Designing a minibinder against a glutamine amidotransferase domain

The site on this target, a glutamine amidotransferase type-2 domain-containing protein from Bdelloidea, poses a mixed chemical problem. A strand offers backbone groups for hydrogen bonding, nonpolar side chains flank it, and polar and charged loops lie around it. A binder has to accommodate all three on one surface. All structures and binding outcomes described here are computed rather than measured.

Target sequence: MFMHNGVVANFLKIKVKLLQKLSPKAYGNIFGTTDTEHVAALFFTHVGDDWDTELTIDQLKQAMIKTLQDILALIEECTKDNNEEPLNSSLNFCVTDSCHLLAIRFSSLDKFEPPSLYYSTKAGPTLNRKFPDHPDGKEAKNKSTQPTESHGKHVIVASEPNTYKSQDWHVVPPNSFVLVNKDLNVVIEKIKL

Starting binder, 94 residues: KKISTKISDVKTSKKILDILLEILENLLKKIGKGSSKNLQIFILSKENNEIYVIFFPMSFKSPKERKKRLKIIIKILKKAKKKGKKKIKIEEID

A model of the two together, with the target as the first chain:
Amino acid sequence: MFMHNGVVANFLKIKVKLLQKLSPKAYGNIFGTTDTEHVAALFFTHVGDDWDTELTIDQLKQAMIKTLQDILALIEECTKDNNEEPLNSSLNFCVTDSCHLLAIRFSSLDKFEPPSLYYSTKAGPTLNRKFPDHPDGKEAKNKSTQPTESHGKHVIVASEPNTYKSQDWHVVPPNSFVLVNKDLNVVIEKIKL
Amino acid sequence: KKISTKISDVKTSKKILDILLEILENLLKKIGKGSSKNLQIFILSKENNEIYVIFFPMSFKSPKERKKRLKIIIKILKKAKKKGKKKIKIEEID
């Protein structure tokens, strides 16, 4: 599963050269015209033809680094060839193999802030427990009936903070990875290209 | 041109549906803020040594449309939870 929040600048101008970088298998899996679908194919090209297997979080990270390097190189080449001002790309991506999750919050130009990205390990079921300052406060009727320990472990990655208590949410810094392993441990790393 | 996304054929549990419903209900209660055109929610939940995953990608034309569509989706998810469905299909309607 591969998702994008943003826009690839000059996509139509770089599309042909992007397609030339794809493996035959990844190329054969493009059925639409969106920038997202083409970036996904480039990502899976860097993963290798066995992308349907369980991957490590490091394999996902390395494939994403190569994907970003290719996109930025193609955009830079296009900008220079046309004597144009550089345009910002919003490159918030999220990918999962159903056991791991990799997300990035990234913009191609440092002066632009990428779309917001948040994560939480506490929001959701724990929200229903006794937040008196919630708008539903003392009259809230949606209390969890389960003990806190029985809620298990979860990770939420979202474009917006999604529960009332903002302290349950962490802002992903610009130009950073969100790495979620099989044990649902979250690591935030800066992206180094 | 439609900008829409669907949740379909999602393996579910009571817990991961409760997490999603809590999130969507709180988003519905947010007042007067400019809404992002894109709402993306990814949930991973570990239950009895199994990992459950929900992707909830949606795009909206306006805050009014967002509110309408979230209300509909919440109703569908609540019905599915009550029936104990293991798989859920949601398609957007124009």
């Amino acid at each position: 599963m591969f998702m994008h929040n943003g826009v690839v600048a000059n996509f139509l101008k770089i599309k042909v050269k992007l397609l030339q970088k794809l493996s035959p298998k990844a190329y054969g899996n493009i059925f639409g015209t969106t920038d997202t679908e083409h970036v996904a194919a480039l990502f899976f090209t860097h993963v290798g033809d066995d992308w349907d297997t369980e991957l490590t979080i490091d394999q996902l990270k390395q494939a994403m680094i190569k994907t970003l390097q290719d996109i930025l190189a193609l955009i830079e080449e296009c900008t220079k060839d046309n004597n144009e001002e550089p345009l910002n790309s919003s490159l918030n991506f999220c990918v999962t193999d159903s056991c791991h999750l990799l997300a990035i919050r990234f913009s191609s130009l440092d002066k632009f802030e990428p779309p917001s990205l948040y994560y939480s390990t506490k929001a959701g079921p724990t929200l229903n427990r006794k937040f008196p300052d919630h708008p539903d406060g003392k009259e809230a009727k949606n209390k969890s009936t389960q003990p806190t320990e029985s809620h298990g472990k979860h990770v939420i990655v979202a474009s917006e903070p999604n529960t009332y208590k903002s302290q349950d949410w962490h802002v992903v810094p610009p130009n950073s990875f969100v790495l979620v392993n099989k044990d649902l441990n979250v690591v935030i790393e800066k992206i180094k290209l | 041109k439609k900008i829409s996304t669907k949740i379909s054929d999602v393996k579910t549990s009571k817990k991961i549906l409760d997490i999603l419903l809590e999130i969507l209900e709180n988003l519905l209660k947010k007042i007067g803020k400019g809404s992002s055109k894109n709402l993306q929610i990814f949930i991973l939940s570990k239950e009895n040594n199994e990992i459950y995953v929900i992707f909830f990608p949606m795009s909206f034309k306006s805050p009014k449309e967002r509110k309408k569509r979230l209300k509909i989706i919440i109703k569908i998810l609540k019905k599915a939870k009550k029936k104990g469905k293991k798989k859920i299909k949601i398609e957007e309607i124009d």

At the start, binder Gln40, Phe42, Leu44 and Lys46, on the first strand, pair through their backbones with target Ser159, Val157, Val155 and Lys153. The binder's first helix and second strand add side-chain contacts. Every mutation is in the binder, and each trial is made from and compared with the parent sequence, meaning the best design so far.

In trial 1, the E22D form of the binder is predicted to grip the target about as tightly as the parent sequence. Glu22, on the binder's first helix, rests against target Leu127. The shorter aspartate keeps both the charge and that contact, which may explain the tie. The mutation is not carried forward.

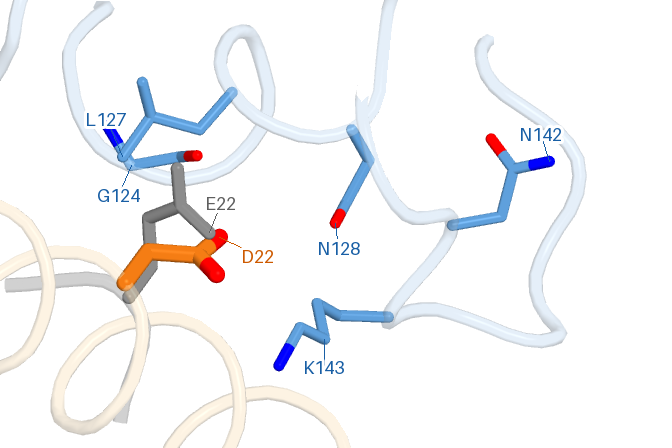
E22D near target Gly124, Leu127 and Asn128, with the old side chain gray, the new one orange and target residues blue. Each close-up shows one of several predicted models, with close polar atoms joined by dashes; a bond that most other predictions lack is treated as absent in the text.

In trial 2, the binder bearing E22D+I41T+S45A is predicted to fall far short of the parent sequence, and no reliable bound arrangement emerges. Binder Ile41 and Ser45 only graze the target in the parent, but both lie on the pairing strand. Since E22D alone is tolerated, the strand mutations are the likelier cause, perhaps by unsettling the binder's own fold.

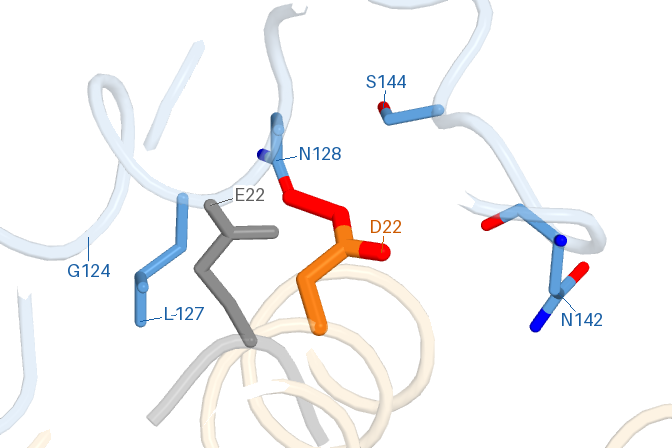
The E22D mutation of trial 2, with target Gly124, Leu127 and Asn128.

Trial 3 tests S36N: a probable impairment of binding. Ser36, in a binder loop, brushes target Glu160, and asparagine makes only glancing contact with target Ser116, Ser159 and Glu160. Meanwhile binder Phe42 loses its packing against target Val157, so the loop mutation may shift the strand that follows.

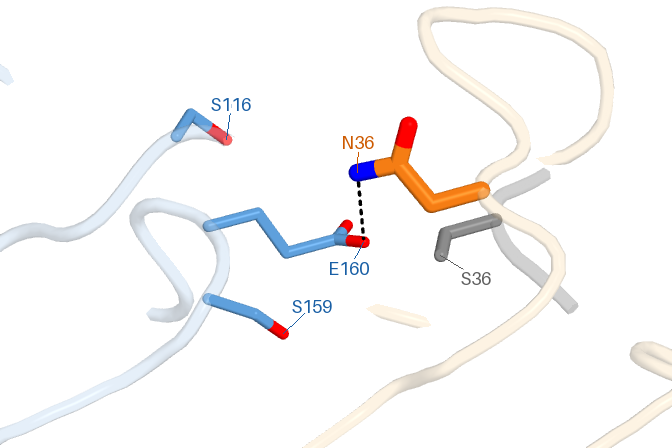
S36N beside target Ser116, Ser159 and Glu160.

In trial 4, K15W+F42Y+I43M greatly decreases the binder's predicted affinity. On the first helix, tryptophan lies against target His151, Gly152 and His154 but gives up the lysine's hydrogen bond to the His151 backbone. On the strand, binder Tyr42 and Met43 keep the old contacts and add target Met1 and His154, respectively. However, binder Ile19 and Ile23 both leave target Ile156, and binder Asn26 leaves target Thr163. The helix appears displaced, though no single mutation can be blamed.

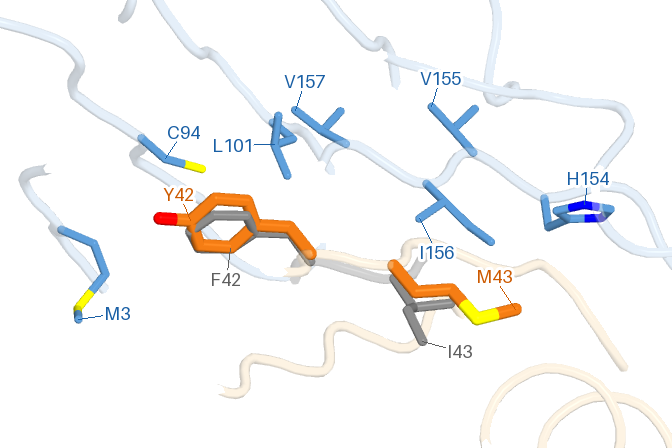
F42Y+I43M among target Met3, Cys94, Leu101, His154, Ile156 and Val157.

Trial 5 is the mutant I19A+L44F+F55L; predicted binding is sharply diminished, with no dependable complex. In the parent, binder Ile19 touches target Pro125, His154 and Ile156, binder Leu44 meets target Leu101 and Leu184, and binder Phe55 covers target Met1 and Thr96. All the replacements are nonpolar, which suggests that size and shape matter at one or more of these positions.

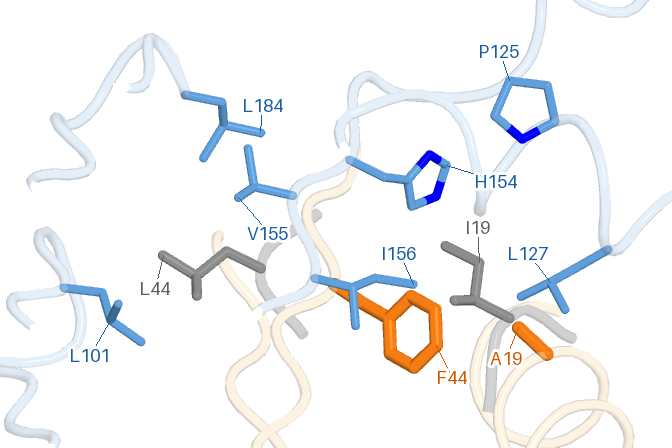
I19A+L44F with target Leu101, Pro125, His154, Ile156 and Leu184.

In trial 6, the Q40M+I43E+F55R form is expected to grip far less tightly, and its placement on the target is uncertain. Methionine cannot reproduce the side-chain hydrogen bond from binder Gln40 to the backbone of target His4. The other mutations put charges where nonpolar side chains meet target Ile156 and Met1. Burying those charges is a plausible cost, but the effects cannot be separated.

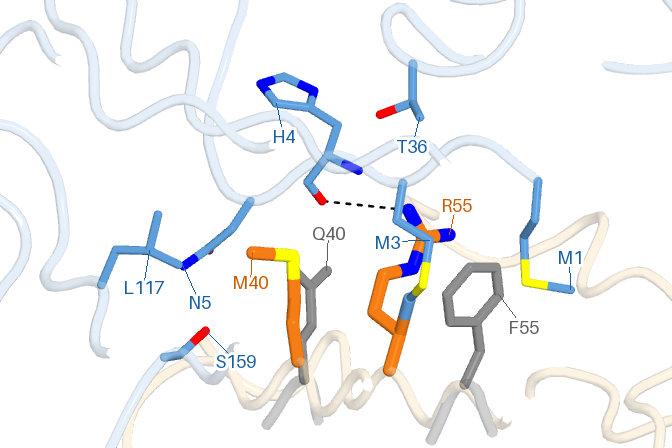
Q40M+F55R near target Met1, Met3, His4, Asn5 and Ser159.

In trial 7, the binder bearing I43L is predicted to underperform the parent sequence. Binder Ile43 sits against target Ile156, whereas leucine meets target His154 instead. Binder Ile19 and Ile23 also lose contact with that isoleucine, and a new hydrogen bond from binder Glu22 to target His134 evidently does not compensate. Branching close to the backbone, which suits strands, may help Ile43 hold this nonpolar cluster together.

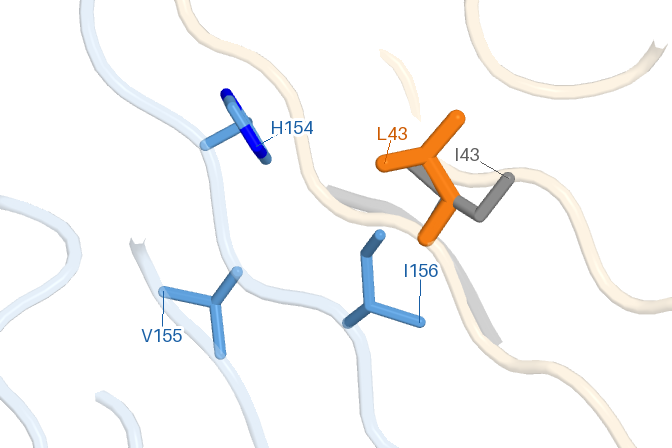
I43L beside target His154, Val155 and Ile156.

Trial 8 tests K15L+E22D+I23F: a probable large impairment, without a trustworthy bound structure. Leucine cannot make the hydrogen bond from binder Lys15 to target His151, and phenylalanine may be too bulky where binder Ile23 fits against target Ile156 and Asn162. Either could unseat the first helix.

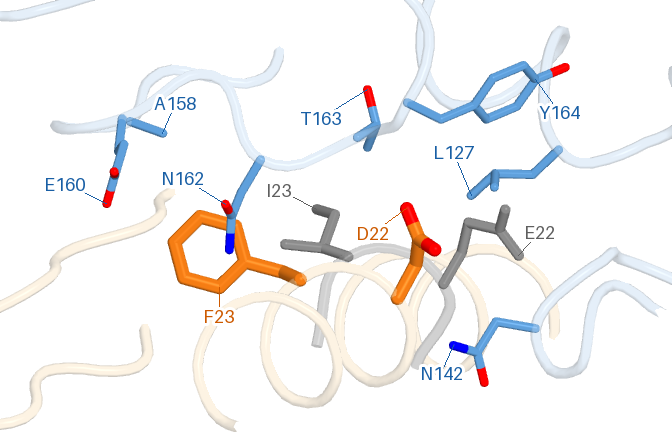
E22D+I23F with target Leu127, Asn162, Thr163 and Tyr164.

In trial 9, L39Q+K46H+F55Y greatly lowers computed affinity and leaves the binding mode unresolved. Histidine, short and mostly neutral, is unlikely to keep the salt bridge between binder Lys46 and target Asp183. The other mutations add polar groups where binder Leu39 touches target Glu160 and binder Phe55 touches target Met1 and Thr96. Any of these could contribute.

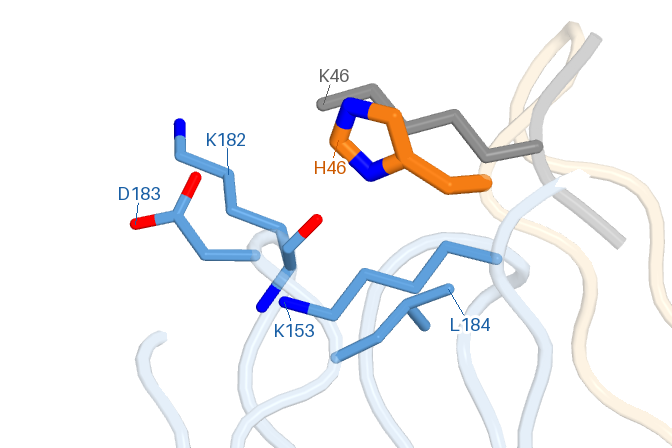
K46H near target Lys153, Lys182, Asp183 and Leu184.

Trial 10 is the mutant I23A+L27Y+K30T; expected binding is greatly diminished, and no convincing complex forms. In the parent, binder Ile23 contacts target Ile156, binder Ile23 and Leu27 both meet target Asn162, and binder Lys30 hydrogen-bonds to the backbone of target Pro161. Shrinking two side chains and enlarging the third probably spoils the fit around the end of the helix.

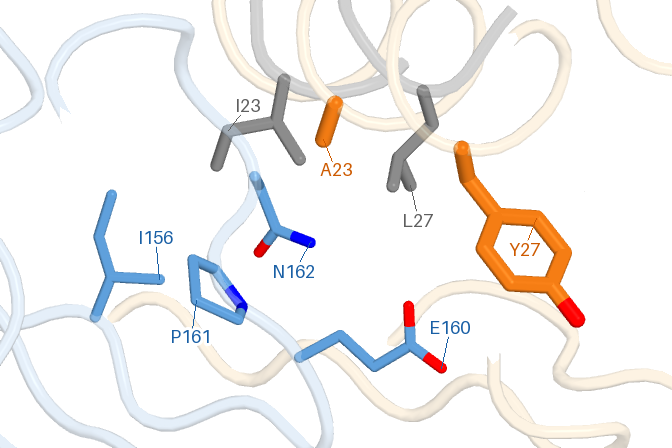
I23A+L27Y with target Ile156, Glu160, Pro161 and Asn162.

In trial 11, the K15F form is predicted to hold the target less tightly. The ring lies against target Gly124, Asn128, His151 and His154, but the hydrogen bond to the His151 backbone disappears, as does packing between binder Phe42 and target Val157. Wider contact seems not to make up for those losses. The starting design remains the parent sequence.

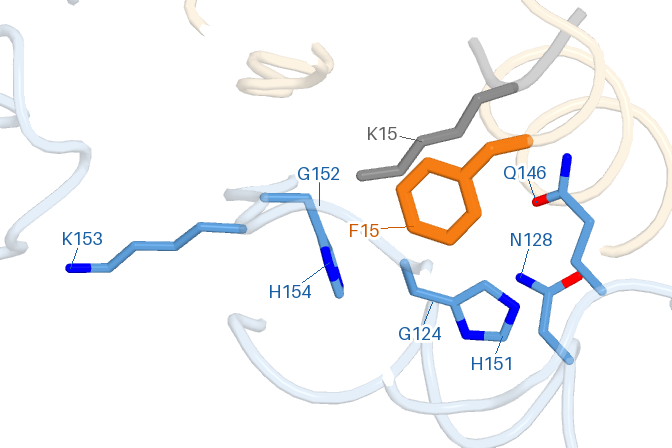
K15F among target Gly124, Asn128, His151 and His154.

In trial 12, the binder bearing I51F is predicted to outperform the parent sequence. Ile51, on the binder's second strand, touches target Lys182, and phenylalanine keeps that contact while reaching target Cys99. Binder Leu44 also gains target Cys99 and His100. The larger ring probably fills this edge of the interface more fully, outweighing losses that include the salt bridge from binder Lys29 to target Asp136. I51F is carried forward.

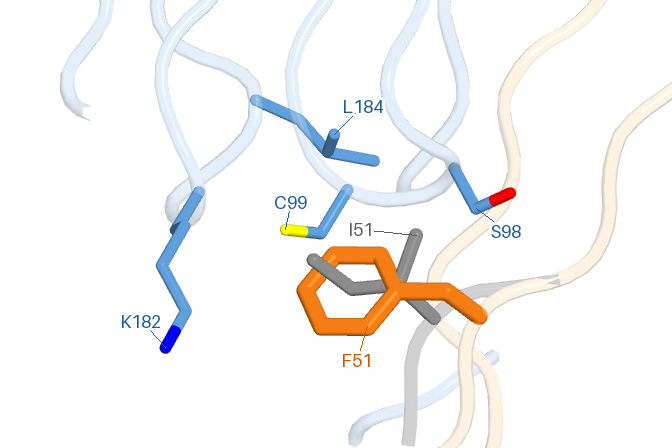
I51F beside target Ser98, Cys99, Lys182 and Leu184.

Trial 13 tests N26D+K30H+S45A on the new parent sequence: a probable impairment. Binder residue 26 trades contact with target Asn162 for contact with Thr163 and a hydrogen bond to the Tyr164 backbone. Binder Ala45 settles against target His154, while binder His30 finds no lasting partner where lysine brushed target Pro161. Elsewhere, binder Ile19 leaves target Ile156 and binder Lys46 loses its salt bridge to target Asp183, which may outweigh the gains.

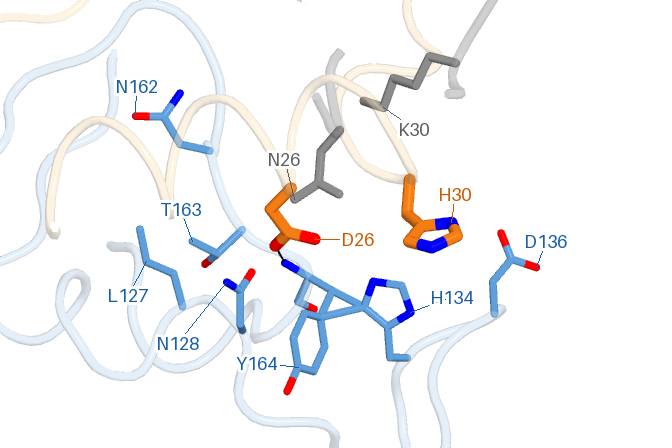
N26D+K30H near target Asp136, Asn162, Thr163 and Tyr164.

In trial 14, Q40N leaves the binder's predicted affinity essentially unaltered. The shorter amide gives up the hydrogen bond to target His4 and the contact with target Asn5, and touches target Met3 instead. Its backbone still bonds to target Ser159, which may be what matters most here. The parent sequence keeps glutamine.

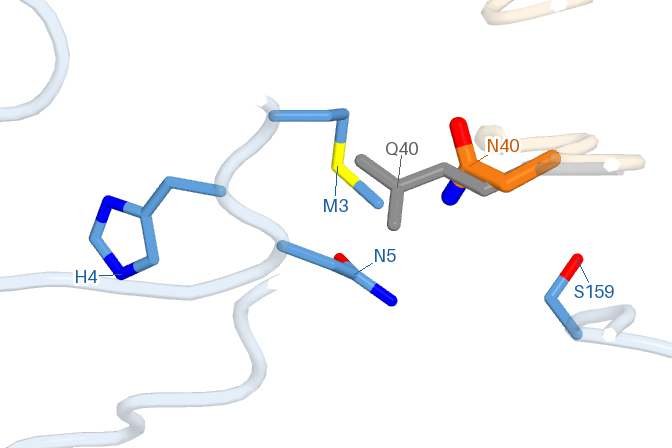
Q40N with target Met3, His4, Asn5 and Ser159.

Trial 15 is the mutant V10G+K15Y+N38I; predicted binding is enhanced. In this parent, binder Lys15 only skims the target. Tyrosine lies against target His151, Gly152 and His154, and hydrogen-bonds to both the Gly152 backbone and His154. Binder loop residue 10 has no persistent target contact before or after, and binder Ile38 gives up the asparagine's hydrogen bond to target Asn5. The contacts point to tyrosine's combination of ring and hydroxyl, but no trial isolates it. All three mutations are carried forward.

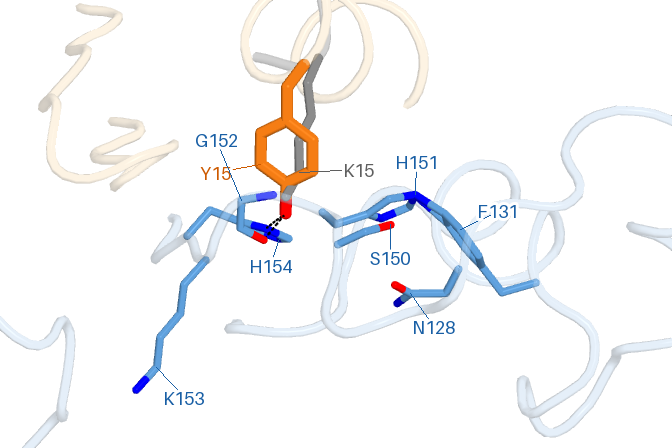
K15Y among target Asn128, Phe131, His151, Gly152 and His154.

In trial 16, the L44H form is predicted to grip the target far less tightly, and the binder can no longer be placed with confidence. Binder Leu44 nestles among target Cys99, His100, Leu101 and Leu184 while its backbone pairs with target Val155. A flat, polar imidazole probably suits this largely nonpolar pocket poorly and may disturb the strand pairing too. Leucine stays.

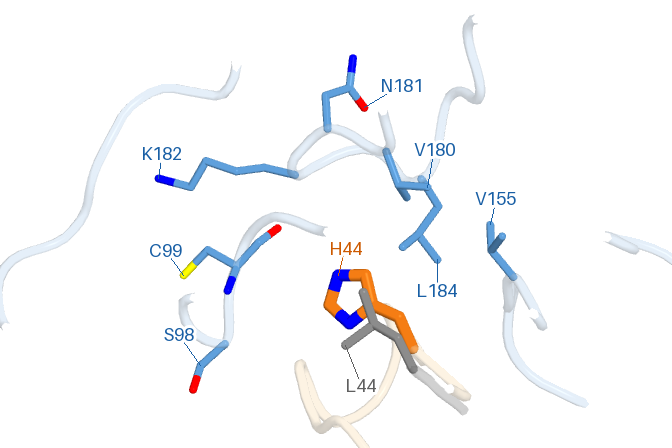
L44H near target Cys99, Val155, Val180 and Leu184.

The best design overall is the starting binder with V10G+K15Y+N38I+I51F. It is predicted to bind far better than the start, through a confidently modelled interface.

Final sequence: KKISTKISDGKTSKYILDILLEILENLLKKIGKGSSKILQIFILSKENNEFYVIFFPMSFKSPKERKKRLKIIIKILKKAKKKGKKKIKIEEID

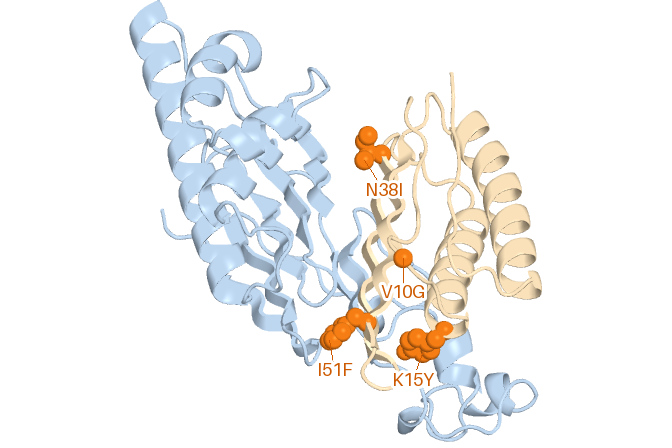
The whole final complex, with the target pale blue, the binder pale orange and side chains that differ from the start as orange spheres.

For this target, the predictions favor a binder strand that pairs through positions 40, 42, 44 and 46, supported by closely fitting nonpolar side chains. Binder Leu44 fills the pocket by target Leu101 and Leu184, binder Phe42 covers target Met3, Cys94 and Val157, and binder Ile19, Ile23 and Ile43 gather around target Ile156. At the edges, they favor binder Phe51 against target Cys99 and Lys182 and, less certainly, binder Tyr15 bonding to target Gly152 and His154 and binder Lys46 facing target Asp183. Shorter side chains of the same chemistry are tolerated at binder positions 22 and 40.

The predictions disfavor histidine at binder position 44, even the modest switch to leucine at 43, phenylalanine at 15 and asparagine at 36. They also argue against charges at 43 and 55 and against resizing the helix's nonpolar contacts, although that evidence comes only from combined mutations.